User: How can a small helical binder cover a site where greasy leucine, isoleucine and tryptophan side chains lie beside acidic groups that prefer water? The target is a response regulatory domain-containing protein from Pseudomonas.

Target sequence: MRSHVLVVEDDDILRWLMSEAVTHFGHRVTDCANADDALAALARLPNLALVITDVRMPGHMDGLGLAKAIWAEHPELPVIIVSGHSVFPPGFLPANARFIRKPCTLDILNSAIAELLPAH

Starting binder: SRKEREKVIRKLYKRYFPEEDGEIDSILDALNDDAVSILYNMLIKYKGSADDAQTAVRTFLAMALN

Predicted starting complex, target first:
């Protein structure tokens, strides 16, 4: 059974590219343009195995706010956070989170996904 | 097949990057089969807009080639 990955990215082209890449890595993908749609997807899709989110997104919730909201209800759900800026302070991210600096290469993304998905 | 996808990639790359067409051979040589498939699918998806095709290709190559 393929793992189901949620991709959250506000840029249409990058969102399509990330989703296409994750599909080629062998996973099922749902994508969203913002945090509100991502939370709605989490509520309706009970078997999501991983979330990949950009930090900067339009609206009242950015990718860090999304990650915190996810962990409040799903504390064991892994999250990959992609940012064009400096990494966050130590201890901010739980052990099942990864931080990827932009530009996010295909190999770095695939490795982070493989590290966080259930191996079994 | 990869060879057929490369033919289409070369045609569309020349259309959208005519001043950079000399780079396509080295680009394709650096990409594995999955990356070629992604580039092909992306060019097909955005072939209706030169601006979108150019943005998508530049974004993808930054991810695929470092």
């Amino acid at each position: 059974m393929r793992s189901h990955v949620l991709v959250v990215e506000d840029d249409d082209i990058l969102r399509w590219l990330m989703s296409e890449a994750v599909t080629h890595f062998g996973h099922r993908v749902t994508d969203c343009a913002n945090a509100d749609d991502a939370l709605a997807a989490l509520a309706r899709l009970p078997n999501l195995a991983l979330v990949i989110t950009d930090v900067r997104m339009p609206g009242h919730m950015d990718g860090l706010g999304l990650a915190k909201a996810i962990w409040a209800e799903h504390p064991e759900l892994p999250v990959i956070i992609v940012s064009g800026h400096s990494v966050f302070p130590p201890g901010f991210l739980p052990a099942n989170a990864r931080f990827i600096r932009k530009p996010c290469t295909l190999d770095i993304l695939n490795s982070a996904i493989a590290e966080l998905l259930p191996a079994h | 097949s990869r060879k057929e996808r490369e033919k289409v990639i070369r045609k569309l790359y020349k259309r959208y990057f005519p001043e950079e067409d000399g780079e396509i051979d080295s680009i394709l040589d650096a990409l594995n089969d999955d990356a070629v498939s992604i580039l092909y699918n992306m060019l097909i998806k955005y072939k209706g807009s030169a601006d979108d095709a150019q943005t998508a290709v530049r974004t993808f190559l930054a991810m695929a080639l470092n």

Reply: It has to bury nonpolar surface while leaving polar groups with water or a partner. All structures and binding effects described here are computed, not measured.

The 66-residue minibinder sets its third helix against target Trp16, Leu17, Glu20, Ala21 and His24, reaching Ile13 at one end. Its fourth helix meets target Ile13, Leu17 and Leu106.

User: What happens with glycine in place of the binder's Lys45?

Reply: The modelled interaction gets much weaker. Lys45, in the third helix, lies against target Trp16, and with glycine the binder has no reliable placement. Glycine removes the side chain and may also loosen the helix.

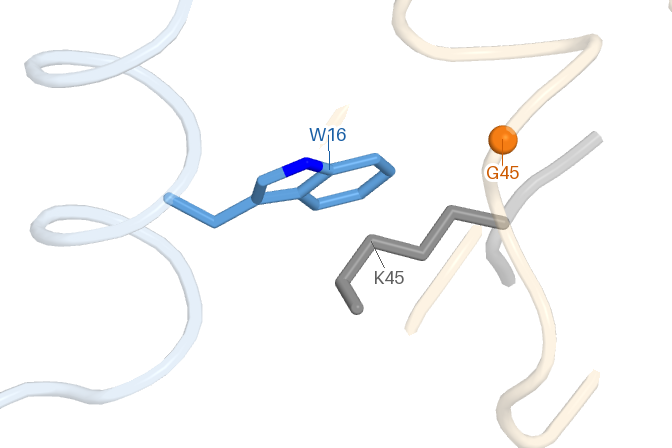
Glycine in place of Lys45 near target Trp16, with the old side chain gray, the new residue orange and the target's residues blue. In every panel, a dashed line is a polar contact in that particular model; the text counts only contacts that most of the models share.

User: And leucine in place of Asp34, with tryptophan in place of Lys45?

Reply: This design is far less likely to bind, by the model. The original third-helix residues touch target His24 and Trp16, respectively. No dependable complex emerges with the greasier pair, and their effects cannot be separated.

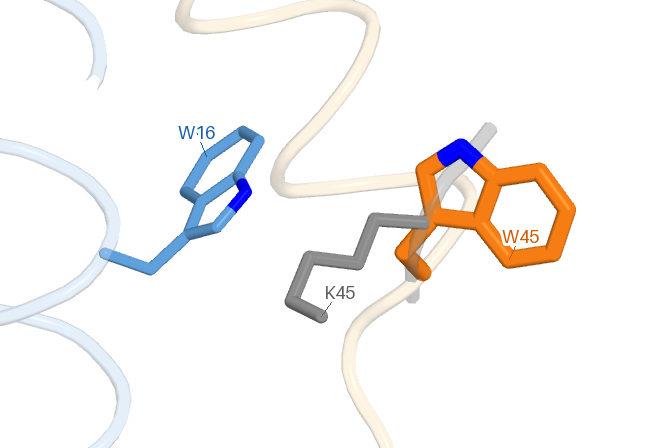
Tryptophan in place of Lys45, beside target Trp16.

User: What about threonine in place of Ser37 and arginine in place of Phe60?

Reply: The modelled interface deteriorates sharply, leaving no clear binding position. Ser37 only grazes target His24, whereas Phe60, in the fourth helix, rests on target Leu17 and Leu106. A charge between those leucines is plausibly costly, though threonine may contribute.

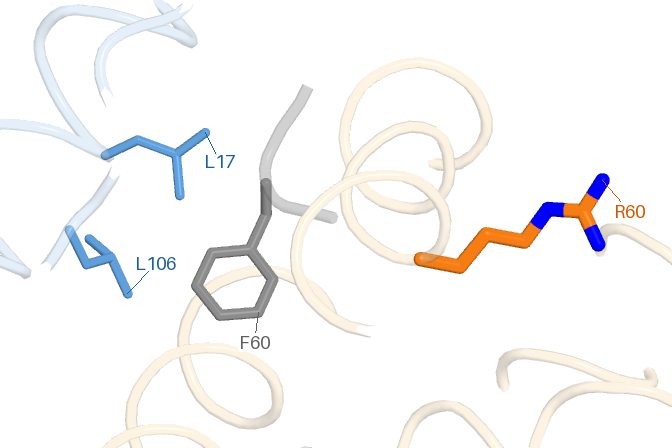
Arginine in place of Phe60, overlaid on the earlier pose by target Leu17 and Leu106.

User: Histidine in place of Asp34, plus isoleucine in place of Lys45?

Reply: Predicted binding is much weaker. The original contacts with target His24 and Trp16 give way to an uncertain arrangement, which cannot show what either new side chain does.

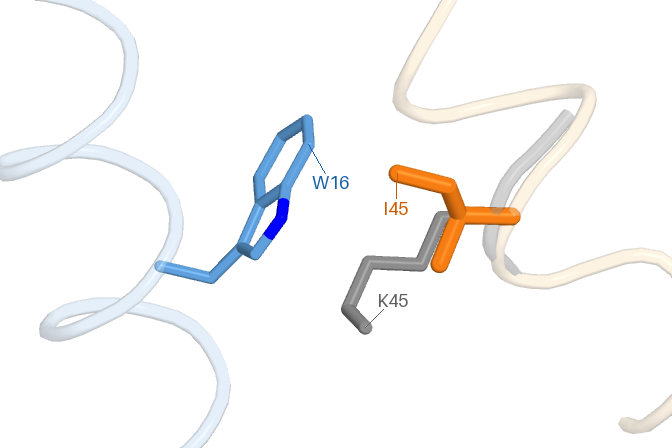
Isoleucine in place of Lys45, superimposed on the earlier pose near target Trp16.

User: How does lysine in place of Ser37 fare with histidine in place of Lys45?

Reply: By the model, binding becomes far less likely, with no settled orientation. A lysine at the position skirting target His24 apparently cannot make up for exchanging the one on target Trp16, although either mutation could be harmful.

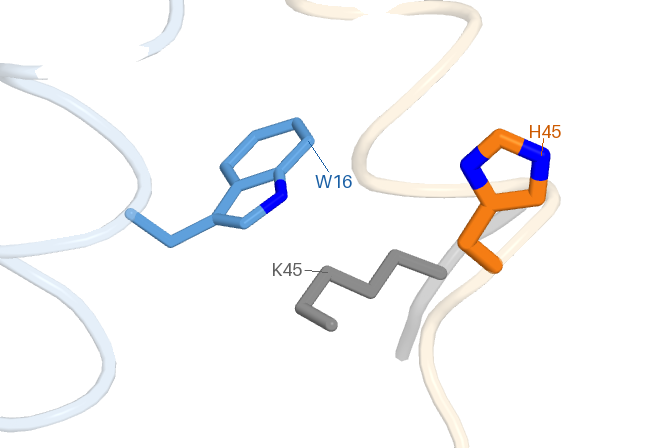
Histidine in place of Lys45, laid onto the earlier pose beside target Trp16.

User: Suppose there is tryptophan in place of Asn41 and tyrosine in place of Phe60.

Reply: The modelled interaction weakens greatly, and the binder's position is unresolved. Asn41 touches target Trp16 and hydrogen-bonds to target Glu20, an arrangement that bulky tryptophan may disrupt. Tyrosine adds a hydroxyl where Phe60 meets target Leu17 and Leu106, whose side chains offer it no partner. Either could explain the loss.

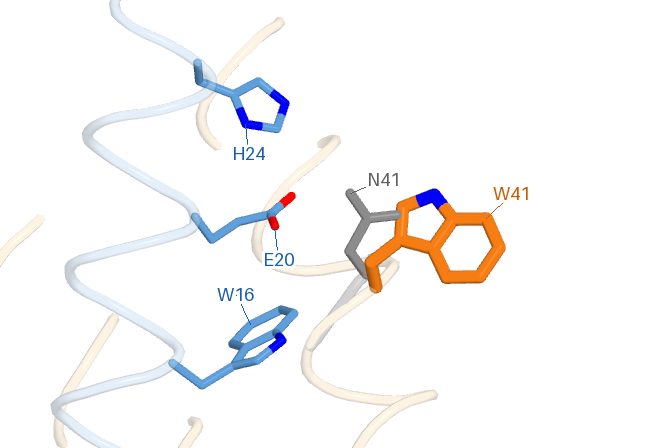
Tryptophan in place of Asn41, overlaid on the earlier pose with target Trp16, Glu20 and His24.

User: What of alanine in place of Tyr46 and glutamine in place of Ala56?

Reply: The modelled interface deteriorates severely, with no convincing docking. Tyr46 leans on target Ile13, while Ala56, in the fourth helix, brushes target Ile13 and Leu17. The pair may strip nonpolar cover from one spot while crowding another.

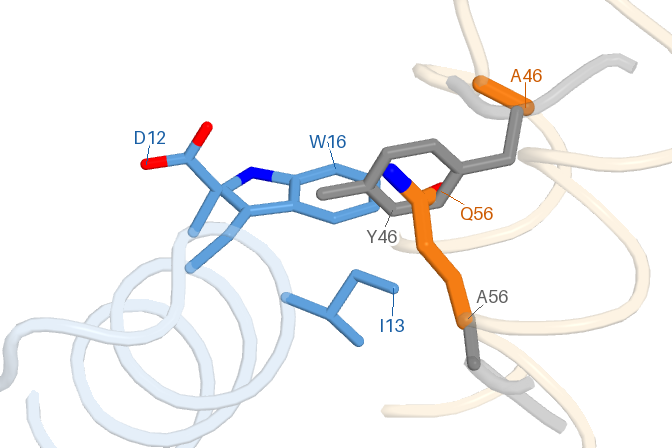
Glutamine in place of Ala56 and alanine in place of Tyr46, near target Asp12, Ile13 and Trp16.

User: What does arginine in place of Lys45 do alone?

Reply: It makes the design far less likely to bind, by the model. Arginine keeps the positive charge, yet yields no reliable complex. Charge alone therefore seems insufficient, and lysine's slender shape may matter against target Trp16.

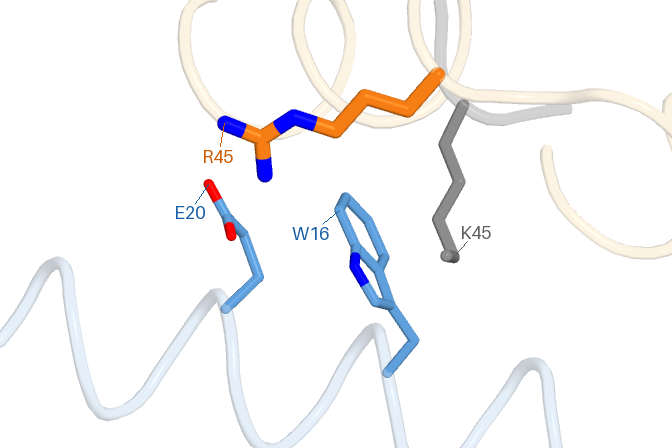
Arginine in place of Lys45, superimposed on the earlier pose by target Trp16 and Glu20.

User: And tyrosine in place of Asp34, with arginine in place of Asn66?

Reply: The modelled interaction is essentially unchanged. Tyr34 keeps the contact with target His24 and adds Phe25, while Arg66, at the binder's tail, settles against target Thr105, which asparagine only skims.

Elsewhere, binder Ala56 gains target Ile13 and binder Met63 gains target Leu17. However, binder Met42 and Thr59 lose that leucine, and binder Phe60 loses target Leu106. These shifts may cancel out. The starting binder remains the best design so far.

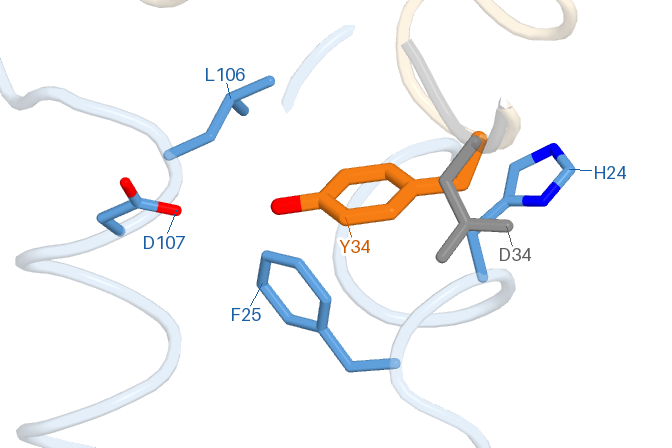
Tyrosine in place of Asp34, with target His24, Phe25, Leu106 and Asp107.

User: How about isoleucine in place of Lys45 by itself?

Reply: The modelled interaction gets much weaker, even with Asp34 retained. No trustworthy fit replaces lysine's contact with target Trp16, suggesting that hydrophobicity is not enough there.

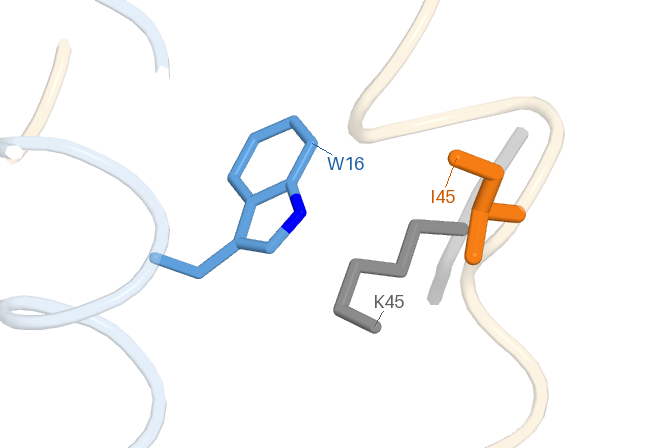
Isoleucine in place of Lys45, laid onto the earlier pose next to target Trp16.

User: What follows from asparagine in place of Ile38 and glycine in place of Ala64?

Reply: The modelled interface deteriorates. Ile38, in the third helix, nestles among target Glu20, Ala21 and His24, and Ala64 lightly touches target Leu106. The binder now sits differently, and neither new residue keeps a consistent contact. Lost nonpolar packing or a more flexible fourth helix could be responsible.

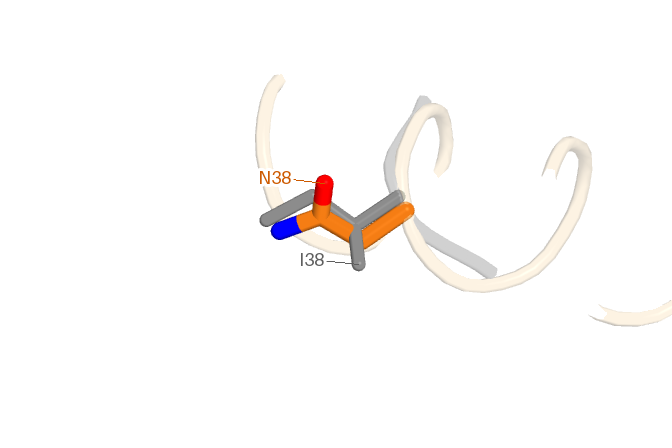
Asparagine in place of Ile38, with the old binder laid onto the new pose and no target residue near enough to draw.

User: Valine in place of Lys45?

Reply: Binding is much less likely, by the model, and the placement is uncertain. Short, branched valine probably cannot stretch along target Trp16 as lysine does, and it is less suited to a helix.

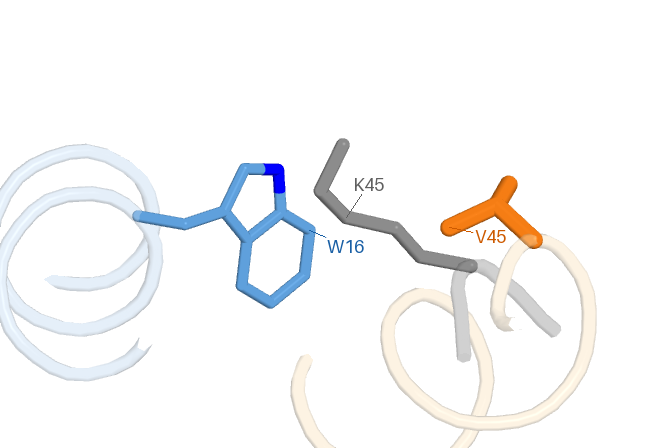
Valine in place of Lys45, overlaid on the earlier pose at target Trp16.

User: What if asparagine in place of Ile38 comes with isoleucine in place of Asp52?

Reply: The modelled interaction becomes far weaker, with no well-defined complex. Asp52, in the fourth helix, touches target Ile13, seemingly a reasonable neighbor for isoleucine. Both designs with Asn38 lose ground, hinting that the patch around target Ala21 prefers a nonpolar partner, but neither isolates that mutation.

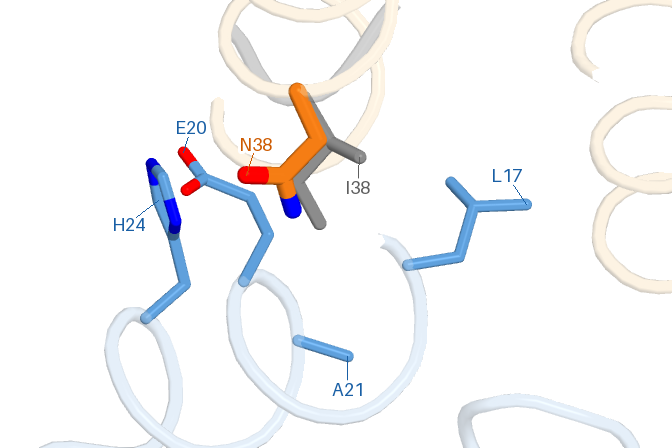
Asparagine in place of Ile38, superimposed on the earlier pose among target Leu17, Glu20, Ala21 and His24.

User: And aspartate in place of Asn41, alongside threonine in place of Lys45?

Reply: The modelled interface deteriorates greatly, and no orientation is convincing. Both original residues touch target Trp16. Aspartate also turns a hydrogen-bond donor for target Glu20 into a like charge, so repulsion may compound the loss of lysine.

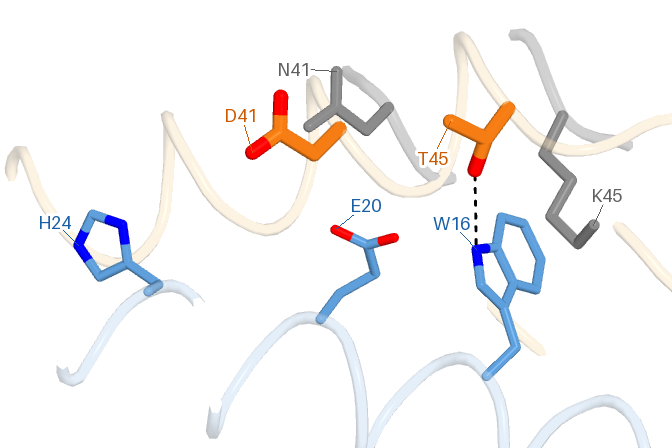
Aspartate in place of Asn41 and threonine in place of Lys45, with target Trp16, Glu20 and His24.

User: What does methionine in place of Asp34 do?

Reply: The modelled interaction gets much stronger, making this the best design so far. Aspartate contacts only target His24, while methionine also reaches target Phe25. A flexible, uncharged chain plausibly suits these rings better than a carboxylate that must shed water.

Tyrosine reaches both rings too, without a net gain in its paired design, so the precise fit may matter. Leucine and histidine appear here only alongside Lys45 mutations, which obscures their worth. Met34 carries forward.

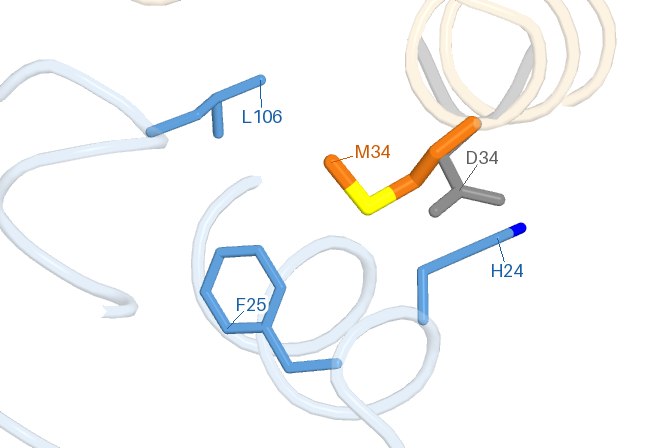
Methionine in place of Asp34, near target His24, Phe25 and Leu106.

User: On that background, what about alanine in place of both Asp21 and Met42?

Reply: The modelled interface improves, and both mutations join the best design so far. Binder position 21, in the second helix, has no lasting target contact before or after. Met42 touches target Trp16 and Leu17; alanine keeps only Trp16, which binder Tyr46 now also meets. The smaller residue may let the third helix close around the tryptophan, but an indirect effect of binder Ala21 remains possible.

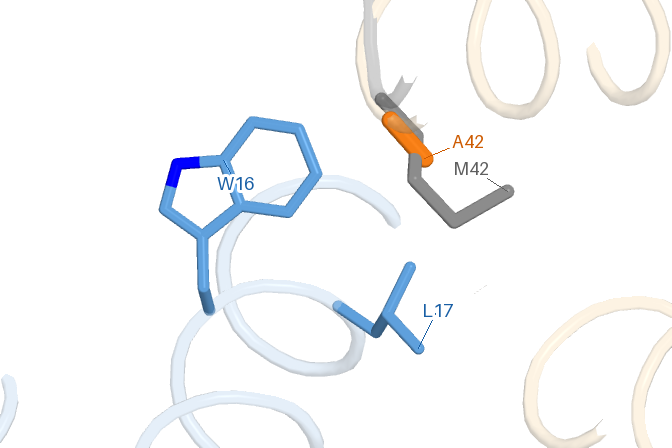
Alanine in place of Met42, beside target Trp16 and Leu17.

User: Then threonine in place of Ala35, with leucine in place of Lys45?

Reply: Compared with the best design so far, this is far less likely to bind, by the model, and it docks unreliably. Ala35 makes no regular target contact, so losing lysine from target Trp16 is the likelier cause, although threonine could disturb the third helix.

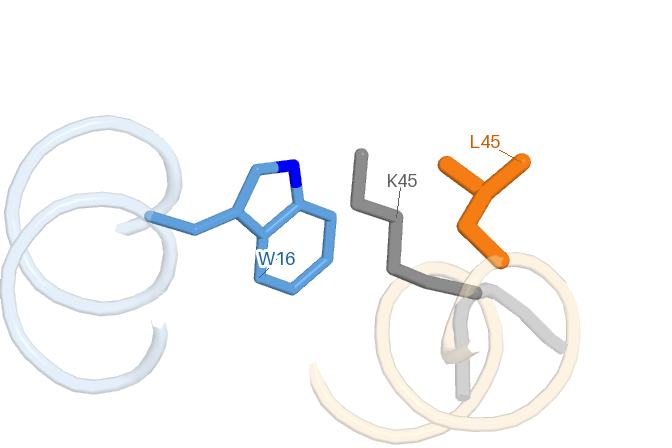
Leucine in place of Lys45, laid onto the earlier pose by target Trp16.

User: And isoleucine in place of Ala64?

Reply: The modelled interaction gets much weaker. Near the end of the fourth helix, alanine just brushes target Leu106, whereas isoleucine presses against it. That looks chemically suitable, so the contacts do not explain the result.

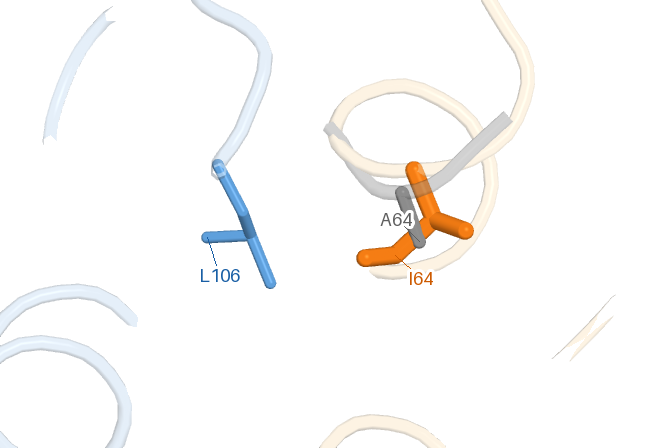
Isoleucine in place of Ala64, next to target Leu106.

User: Which design is best overall, and what does this target want?

Reply: The best has methionine in place of Asp34 and alanine in place of both Asp21 and Met42. Its interface is confidently predicted, and its modelled interaction is much stronger than the starting binder's.

Its sequence is: SRKEREKVIRKLYKRYFPEEAGEIDSILDALNDMAVSILYNALIKYKGSADDAQTAVRTFLAMALN

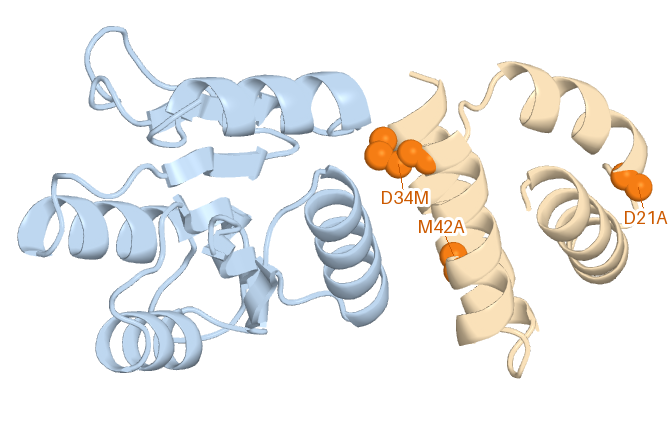
The whole final complex, with the target pale blue, the binder pale orange and side chains that differ from the start as orange spheres.

Along the binder's third helix, the predictions favor flexible, nonpolar Met34 against target His24 and Phe25, and Lys45 against target Trp16. Paired mutations give more tentative support to hydrophobic Ile38 by target Ala21, Asn41 as a hydrogen-bond donor to target Glu20, small Ala42 beside target Trp16, and aromatic Tyr46 across target Ile13 and Trp16.

In the fourth helix, the favored design keeps nonpolar Phe60 against target Leu17 and Leu106. Binder Asp52 and Thr55 meet target Ile13, and binder Thr59 meets target Leu17. Binder Met63 lies against target Leu106 and shares a backbone hydrogen bond with it. The two threonines and Met63 are never varied, so their side-chain preferences remain open.

The predictions argue most directly against replacing Lys45, even with arginine, and against isoleucine at position 64. Less certainly, they disfavor a polar residue at 38, a bulky or acidic one at 41, and added charge or polarity at 60.